The target was a HEAT repeat domain-containing protein from Nitrospirales.

Target sequence: MYIKTDPKNSEGSSRTLLFHQDPDIRLDAALQLGGDTNRIADQRLALEALTTALEDPCSTVQEAVLQSLMRMSVKNG

Starting nanobody, numbered sequentially along the chain: QVQLQESGGGLVQAGGSLRLSCAVSGISSSSDTMYWYRQAPGKQRELVAIIFFDDIIEYADSAKGRFTISRDNTKNTVYLQMDNLKPEDTAVYYCNALKNLRHYWGQGTQVTVSS

Modelled complex:
Amino acid sequence: MYIKTDPKNSEGSSRTLLFHQDPDIRLDAALQLGGDTNRIADQRLALEALTTALEDPCSTVQEAVLQSLMRMSVKNG
Amino acid sequence: QVQLQESGGGLVQAGGSLRLSCAVSGISSSSDTMYWYRQAPGKQRELVAIIFFDDIIEYADSAKGRFTISRDNTKNTVYLQMDNLKPEDTAVYYCNALKNLRHYWGQGTQVTVSS
Repeated sequence: MYIKTDPKNSEGSSRTLLFHQDPDIRLDAALQLGGDTNRIADQRLALEALTTALEDPCSTVQEAVLQSLMRMSVKNG
Repeated sequence: QVQLQESGGGLVQAGGSLRLSCAVSGISSSSDTMYWYRQAPGKQRELVAIIFFDDIIEYADSAKGRFTISRDNTKNTVYLQMDNLKPEDTAVYYCNALKNLRHYWGQGTQVTVSS
């Protein structure tokens, strides 16, 4: 019930990683996307957001993105 | 080789419109995620619009309601229609494609919005 609009689900975190102006908030979003915290149906959108953010201007966000992509690759394999 | 070439930039007065084009070769724009970014002098590059491989579209808040991304599969071209332009939209606009986990960049097209 309360989770359907949670901005920390995969869809909300994907948009945060893509567009939020604060790199610390983008960092948290990147890490959350790599954690299998919620809906498996959102995992494809999370992958798209993470691969988009490989070009994030902040190096610590880039590192978190790479870490999360590696975690998702192990889960899918 | 993947190549992206932007065009359509220029000088326009505030309130005006421009349509940017990104001609794509070496990949199909219809099967890959395509992006528009912009970078104003002295600022970080920021994402403006995305059209995902499955045609889901997302915009930055600064662009929502004013900018429209689209693609024409027959011309392998991606567009950014920019309406109600503001001086803060002044930037170099870059097209980008994602293929095989690599981002490919165009050279950029300058958009200048005067008051």

All structures and binding outcomes described here were predicted by computer, and none was measured.

The first design, D54Y in the binder's CDR2, was predicted to bind more tightly than the start. The aspartate had made no consistent contact, and the tyrosine only grazed target A41, so the contacts did little to explain the gain. This design became the incumbent, the basis for further mutations.

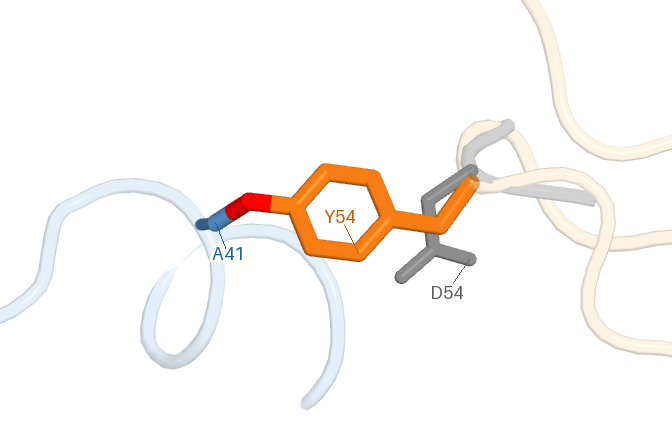
D54Y near target A41, with the old binder overlaid on the new pose, the old side chain gray, the new one orange and the target blue. Each close-up shows one of several predicted models, with close polar atoms joined by dashes; the text goes by what most predictions agree on, which may be fewer bonds.

With Y59W, also in CDR2, computed binding went down. The tyrosine had lightly brushed target R15 and F19, whereas the tryptophan variant could not be placed with confidence. The larger ring may have fitted poorly there, and Y59 stayed.

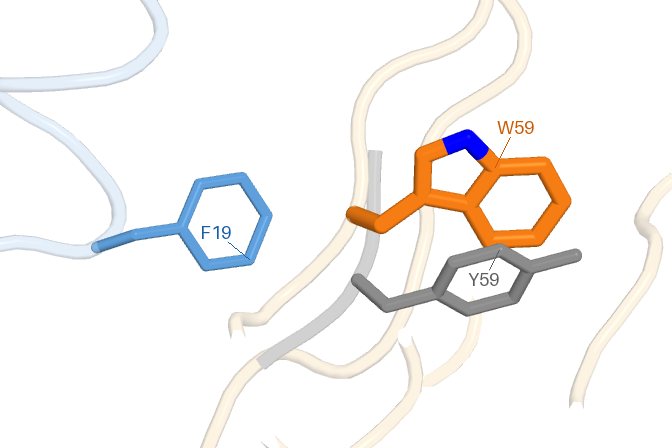
Y59W beside target F19.

T33Q/Y35N/F52L/E58Y was predicted to destabilize the complex severely and was discarded. In the incumbent's CDR1, T33 and Y35 hydrogen-bonded to target E48 and T52, respectively. In CDR2, F52 rested on target L45, while E58 lay against target F19 and formed a salt bridge with R15. The variant had no reliable pose, and no single mutation could be blamed.

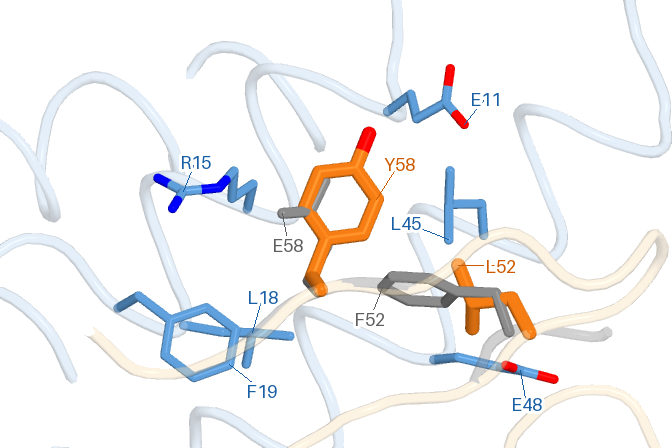
E58Y and F52L overlaid on the earlier pose, with target E11, R15, L18, F19, L45 and E48.

The CDR1 mutation D32R was expected to reduce affinity greatly. The aspartate had formed a salt bridge with target R44. Arginine would bring a long, positive side chain toward that positive residue, a plausible penalty, although its placement was uncertain. D32 was retained.

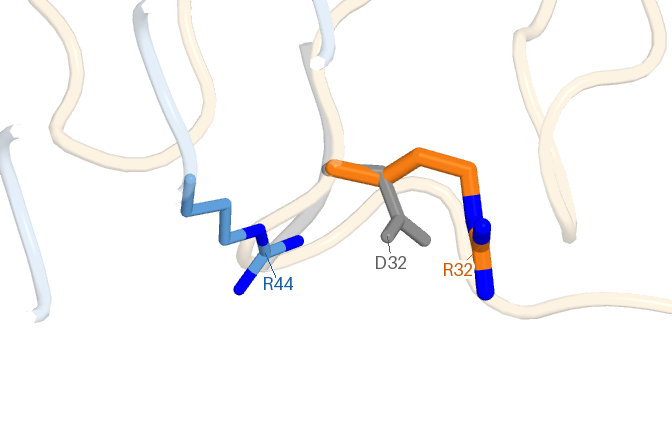
D32R beside target R44.

Computed binding fell steeply with S31A/Y35F/I56F/E58I, which was set aside. Binder S31 had made a backbone hydrogen bond to target R44, and binder I56 had leaned on target E11. No dependable pose emerged, but F35 lacked the hydroxyl that had bonded to target T52, and I58 lacked the charge that had paired with target R15. Either loss could have contributed.

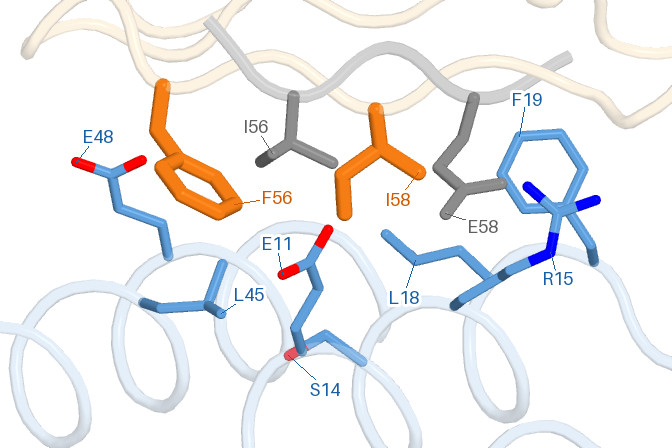
E58I and I56F with target E11, S14, R15, L18, F19, L45 and E48.

A design carrying L101G in CDR3 was predicted to bind much more weakly. The leucine had packed against target L47, and without it the binding arrangement was unresolved. Glycine offers no side chain and loosens the backbone, so lost packing or a floppier loop might have been responsible. The leucine stayed.

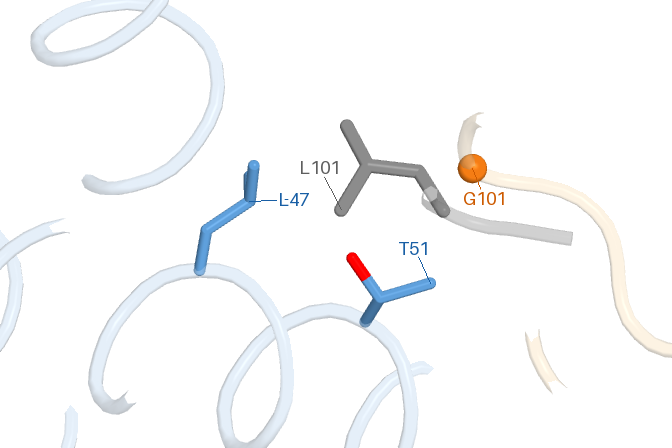
L101G near target L47 and T51.

D32I sent computed binding sharply down and was also dropped. Isoleucine could not reproduce the salt bridge to target R44, and the variant had no trustworthy pose. Like arginine, it was bulkier than aspartate, so size may have mattered as well as charge.

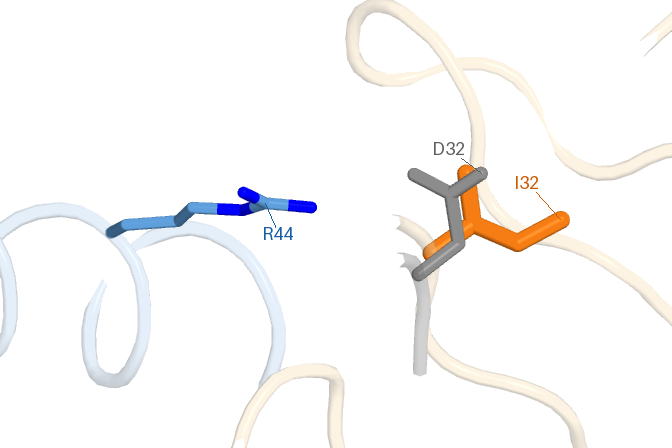
D32I beside target R44.

For Y35F/F53L/I56L/L98F, the prediction was a strongly destabilized complex, and the incumbent stood. Binder F53 had spread across target A41, R44, L45 and E48, while binder I56 and L98 had met target E11 and E48, respectively. These seemingly conservative mutations reshaped all three side chains and removed the hydroxyl that bonded to target T52. The pose was uncertain and their effects could not be separated.

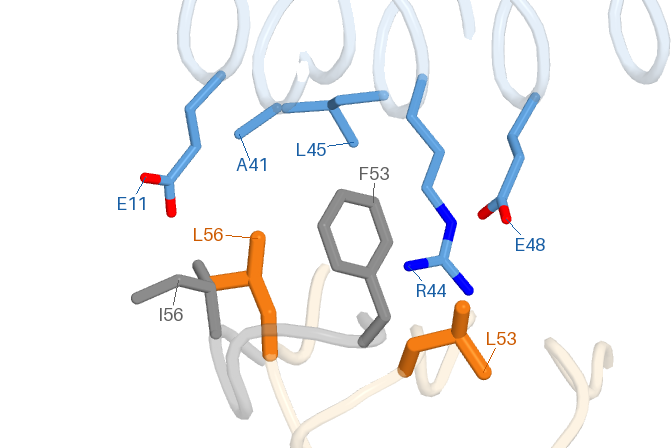
F53L and I56L with target E11, A41, R44, L45 and E48.

F52W in CDR2 was expected to enhance affinity greatly. Phenylalanine had packed only against target L45, but tryptophan also reached L18 and A49, and binder L101 gained contact with target E48. The broader indole probably filled a hydrophobic space between helical segments more completely. The new incumbent carried F52W/D54Y.

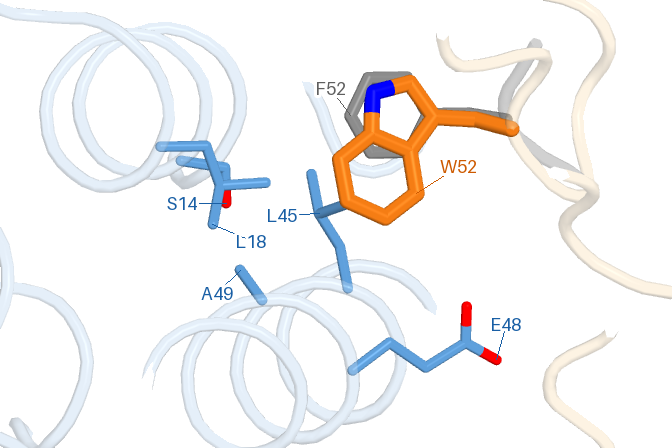
F52W among target S14, L18, L45, E48 and A49.

E58Q left computed binding essentially unchanged and was not adopted. Glutamine still lay against target R15 but gave up the salt bridge to it, along with the contact with target F19. The negative charge was apparently dispensable when a polar side chain of similar shape took its place.

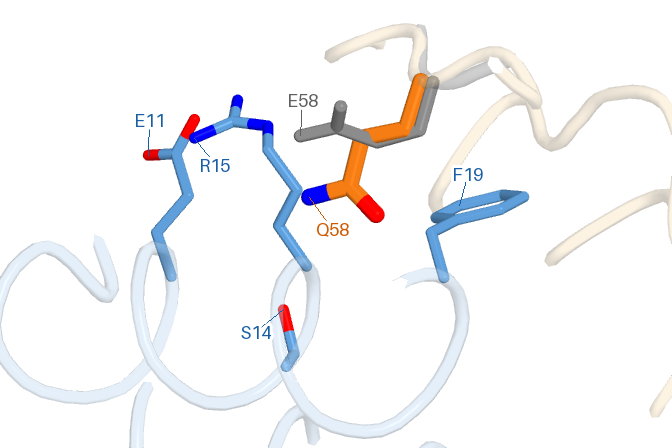
E58Q with target E11, S14, R15 and F19.

The design S29L/W52Y/Y54D/E58Q was predicted to bind more weakly, so the incumbent remained. Binder position 29 made no lasting contact either way. Y52 kept target L45 but lost L18 and A49. Binder Y54, which in the incumbent hydrogen-bonded to target E11 and packed against E11 and L45, gave way to an aspartate that merely skimmed target A41.

Binder Q58 exchanged the salt bridge for hydrogen bonds to target S14 and the E11 backbone. Elsewhere, binder F53 gained target A41 and binder L101 lost target E48. Reduced packing was a plausible cause of the decline, though no mutation was isolated.

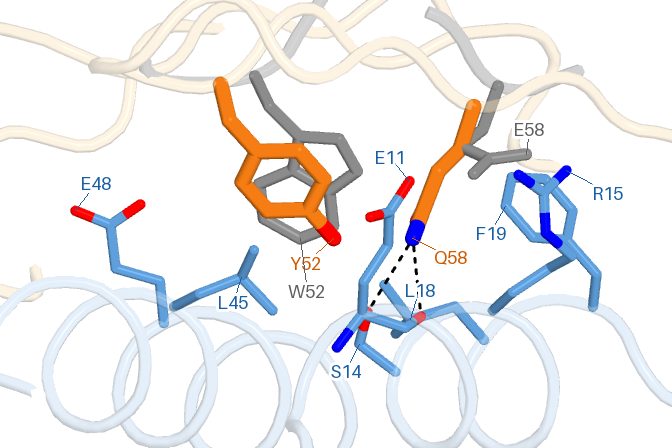
E58Q and W52Y with target E11, S14, R15, L18, F19, L45 and E48.

A large drop in computed binding followed Y35E, which was rejected. The tyrosine had both packed against target T52 and hydrogen-bonded to it. Glutamate could not be positioned reliably, but it removed the ring and may have brought an unwelcome negative charge near target E48.

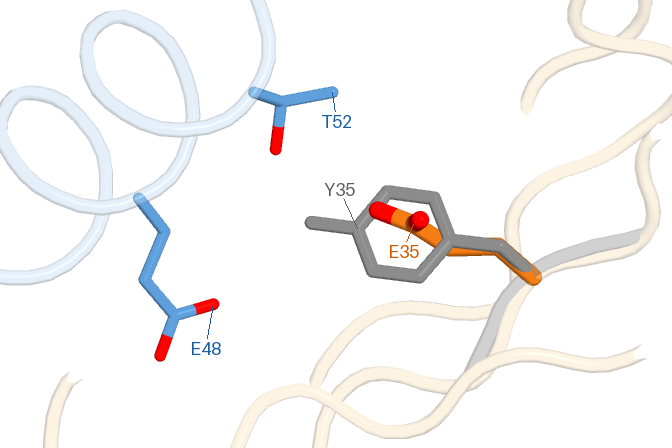
Y35E overlaid on the earlier pose, with target E48 and T52.

W52Y alone was predicted to destabilize the complex markedly. Tyrosine again held target L45 without reaching L18 or A49, and binder Y35 stopped packing against target T52. This supported the idea that the site needed tryptophan's breadth, and W52 stayed. The penalty had been milder in S29L/W52Y/Y54D/E58Q, suggesting that the accompanying mutations had partly compensated.

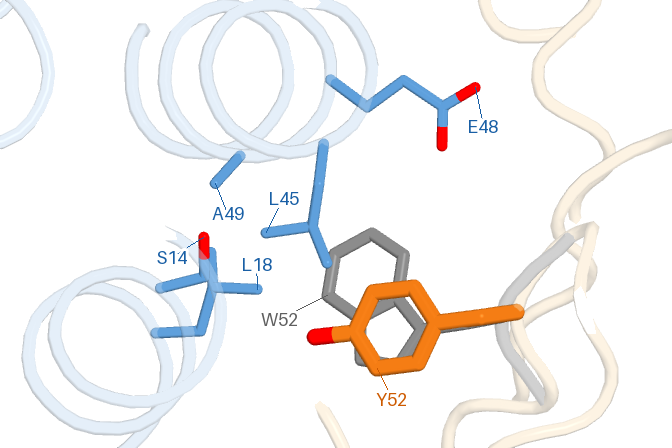
W52Y among target S14, L18, L45, E48 and A49.

Computed binding went up with S31G/D32T/Y54N/E58Q, and all four mutations entered the incumbent. G31 preserved the hydrogen bond to target R44, which required only backbone. T32 made no steady contact, and N54 lost the tyrosine's hold on target E11 and only grazed L45. Q58 hydrogen-bonded to target S14 and the E11 backbone while still resting on R15. Target E48 gained packing from binder W52 and lost it from binder L101.

The design thus improved despite surrendering the salt bridges from binder positions 32 and 58, so lost charge alone might not explain the results for D32R and D32I. The new hydrogen bonds may have helped, but E58Q by itself had been neutral, and the credit belonged to the combination.

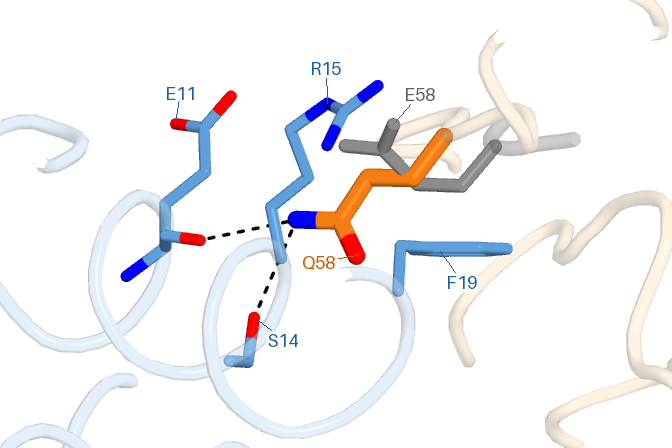
E58Q near target E11, S14, R15 and F19.

F53M was expected to reduce affinity substantially and was not kept. Methionine maintained contact with target R44 and L45 but no longer met E48. A flat, rigid ring probably covered the nonpolar portions of these side chains better than a flexible chain could.

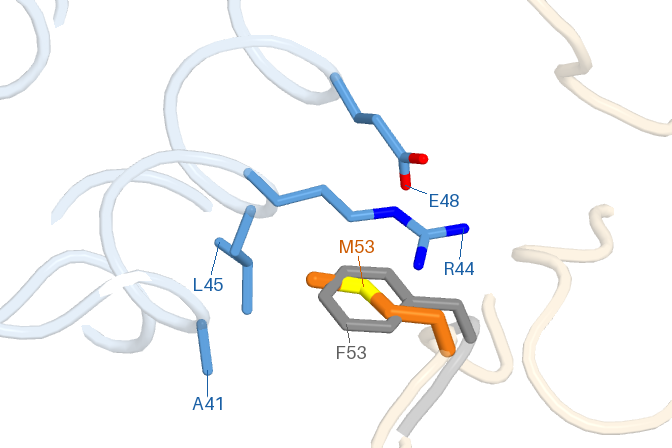
F53M with target A41, R44, L45 and E48.

Much weaker binding was predicted for T33K/Y59Q/L98F/L101R, leaving the incumbent in place. Target E48 had accepted a hydrogen bond from binder T33 and packed against binder L98. Binder Y59 had bonded through its backbone to target R15, and binder L101 had touched target L47. Larger side chains might have crowded target E48 despite lysine's complementary charge, but without a credible pose this remained conjecture.

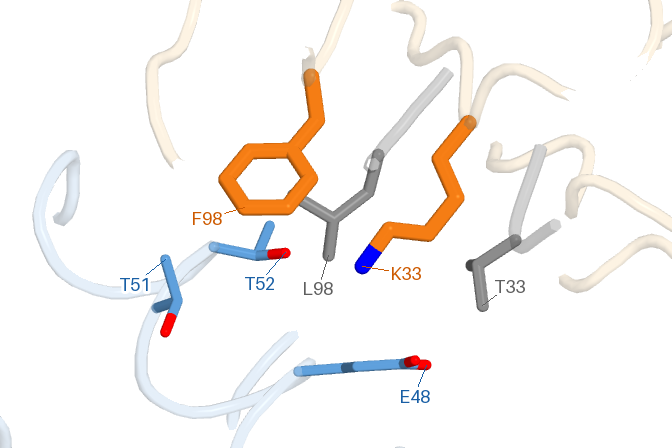
L98F and T33K with target E48, T51 and T52.

W52V/F53L/I56R/Y59Q lowered computed binding drastically and was discarded. It removed both aromatic side chains around target L45 and E48, replaced the isoleucine against target E11, and altered the residue whose backbone bonded to target R15. The variant's pose was unresolved. Lost aromatic packing fitted the earlier single mutations, although the other changes could also have contributed.

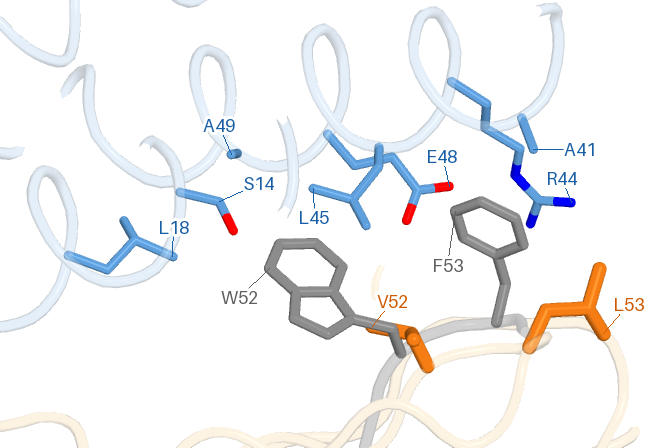
W52V and F53L overlaid on the earlier pose, with target S14, L18, A41, R44, L45, E48 and A49.

The best design overall was S31G/D32T/F52W/D54N/E58Q. It had a confidently modelled interface and was predicted to bind far more tightly than the starting nanobody.

Final sequence: QVQLQESGGGLVQAGGSLRLSCAVSGISSSGTTMYWYRQAPGKQRELVAIIWFNDIIQYADSAKGRFTISRDNTKNTVYLQMDNLKPEDTAVYYCNALKNLRHYWGQGTQVTVSS

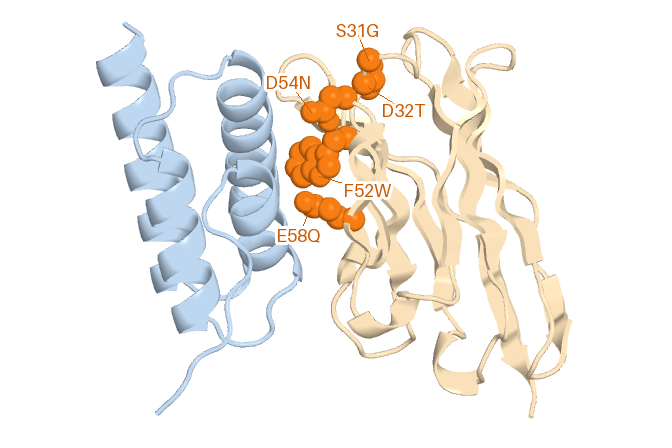
The whole final complex, with the target pale blue, the binder pale orange and side chains that differ from the start as orange spheres.

Against this largely helical surface, the predictions favored an aromatic pair in the binder's CDR2: tryptophan at 52, spanning target L18, L45, E48 and A49, and phenylalanine at 53, covering target R44, L45 and E48. They also favored tyrosine at binder 35, offering a ring and a hydroxyl to target T52, and leucine at binder 101 against target L47. Binder position 58 accepted glutamate or glutamine beside target R15, while G31, T32 and N54 were supported only as a group with Q58.

Other contacts were retained but never tested singly. Binder T33 and L98 met target E48, binder I56 met target E11, and binder H103 met target T52. The binder's nonpolar L47, I50 and A60 gathered around target F19, and its framework R45 and D61 formed salt bridges with target E55 and R15, respectively.

The predictions disfavored smaller side chains at binder 52, methionine at 53, glutamate at 35, glycine at 101, tryptophan at 59, and arginine or isoleucine at 32. Overall, they rewarded broad, well-fitted packing more consistently than the preservation of every salt bridge.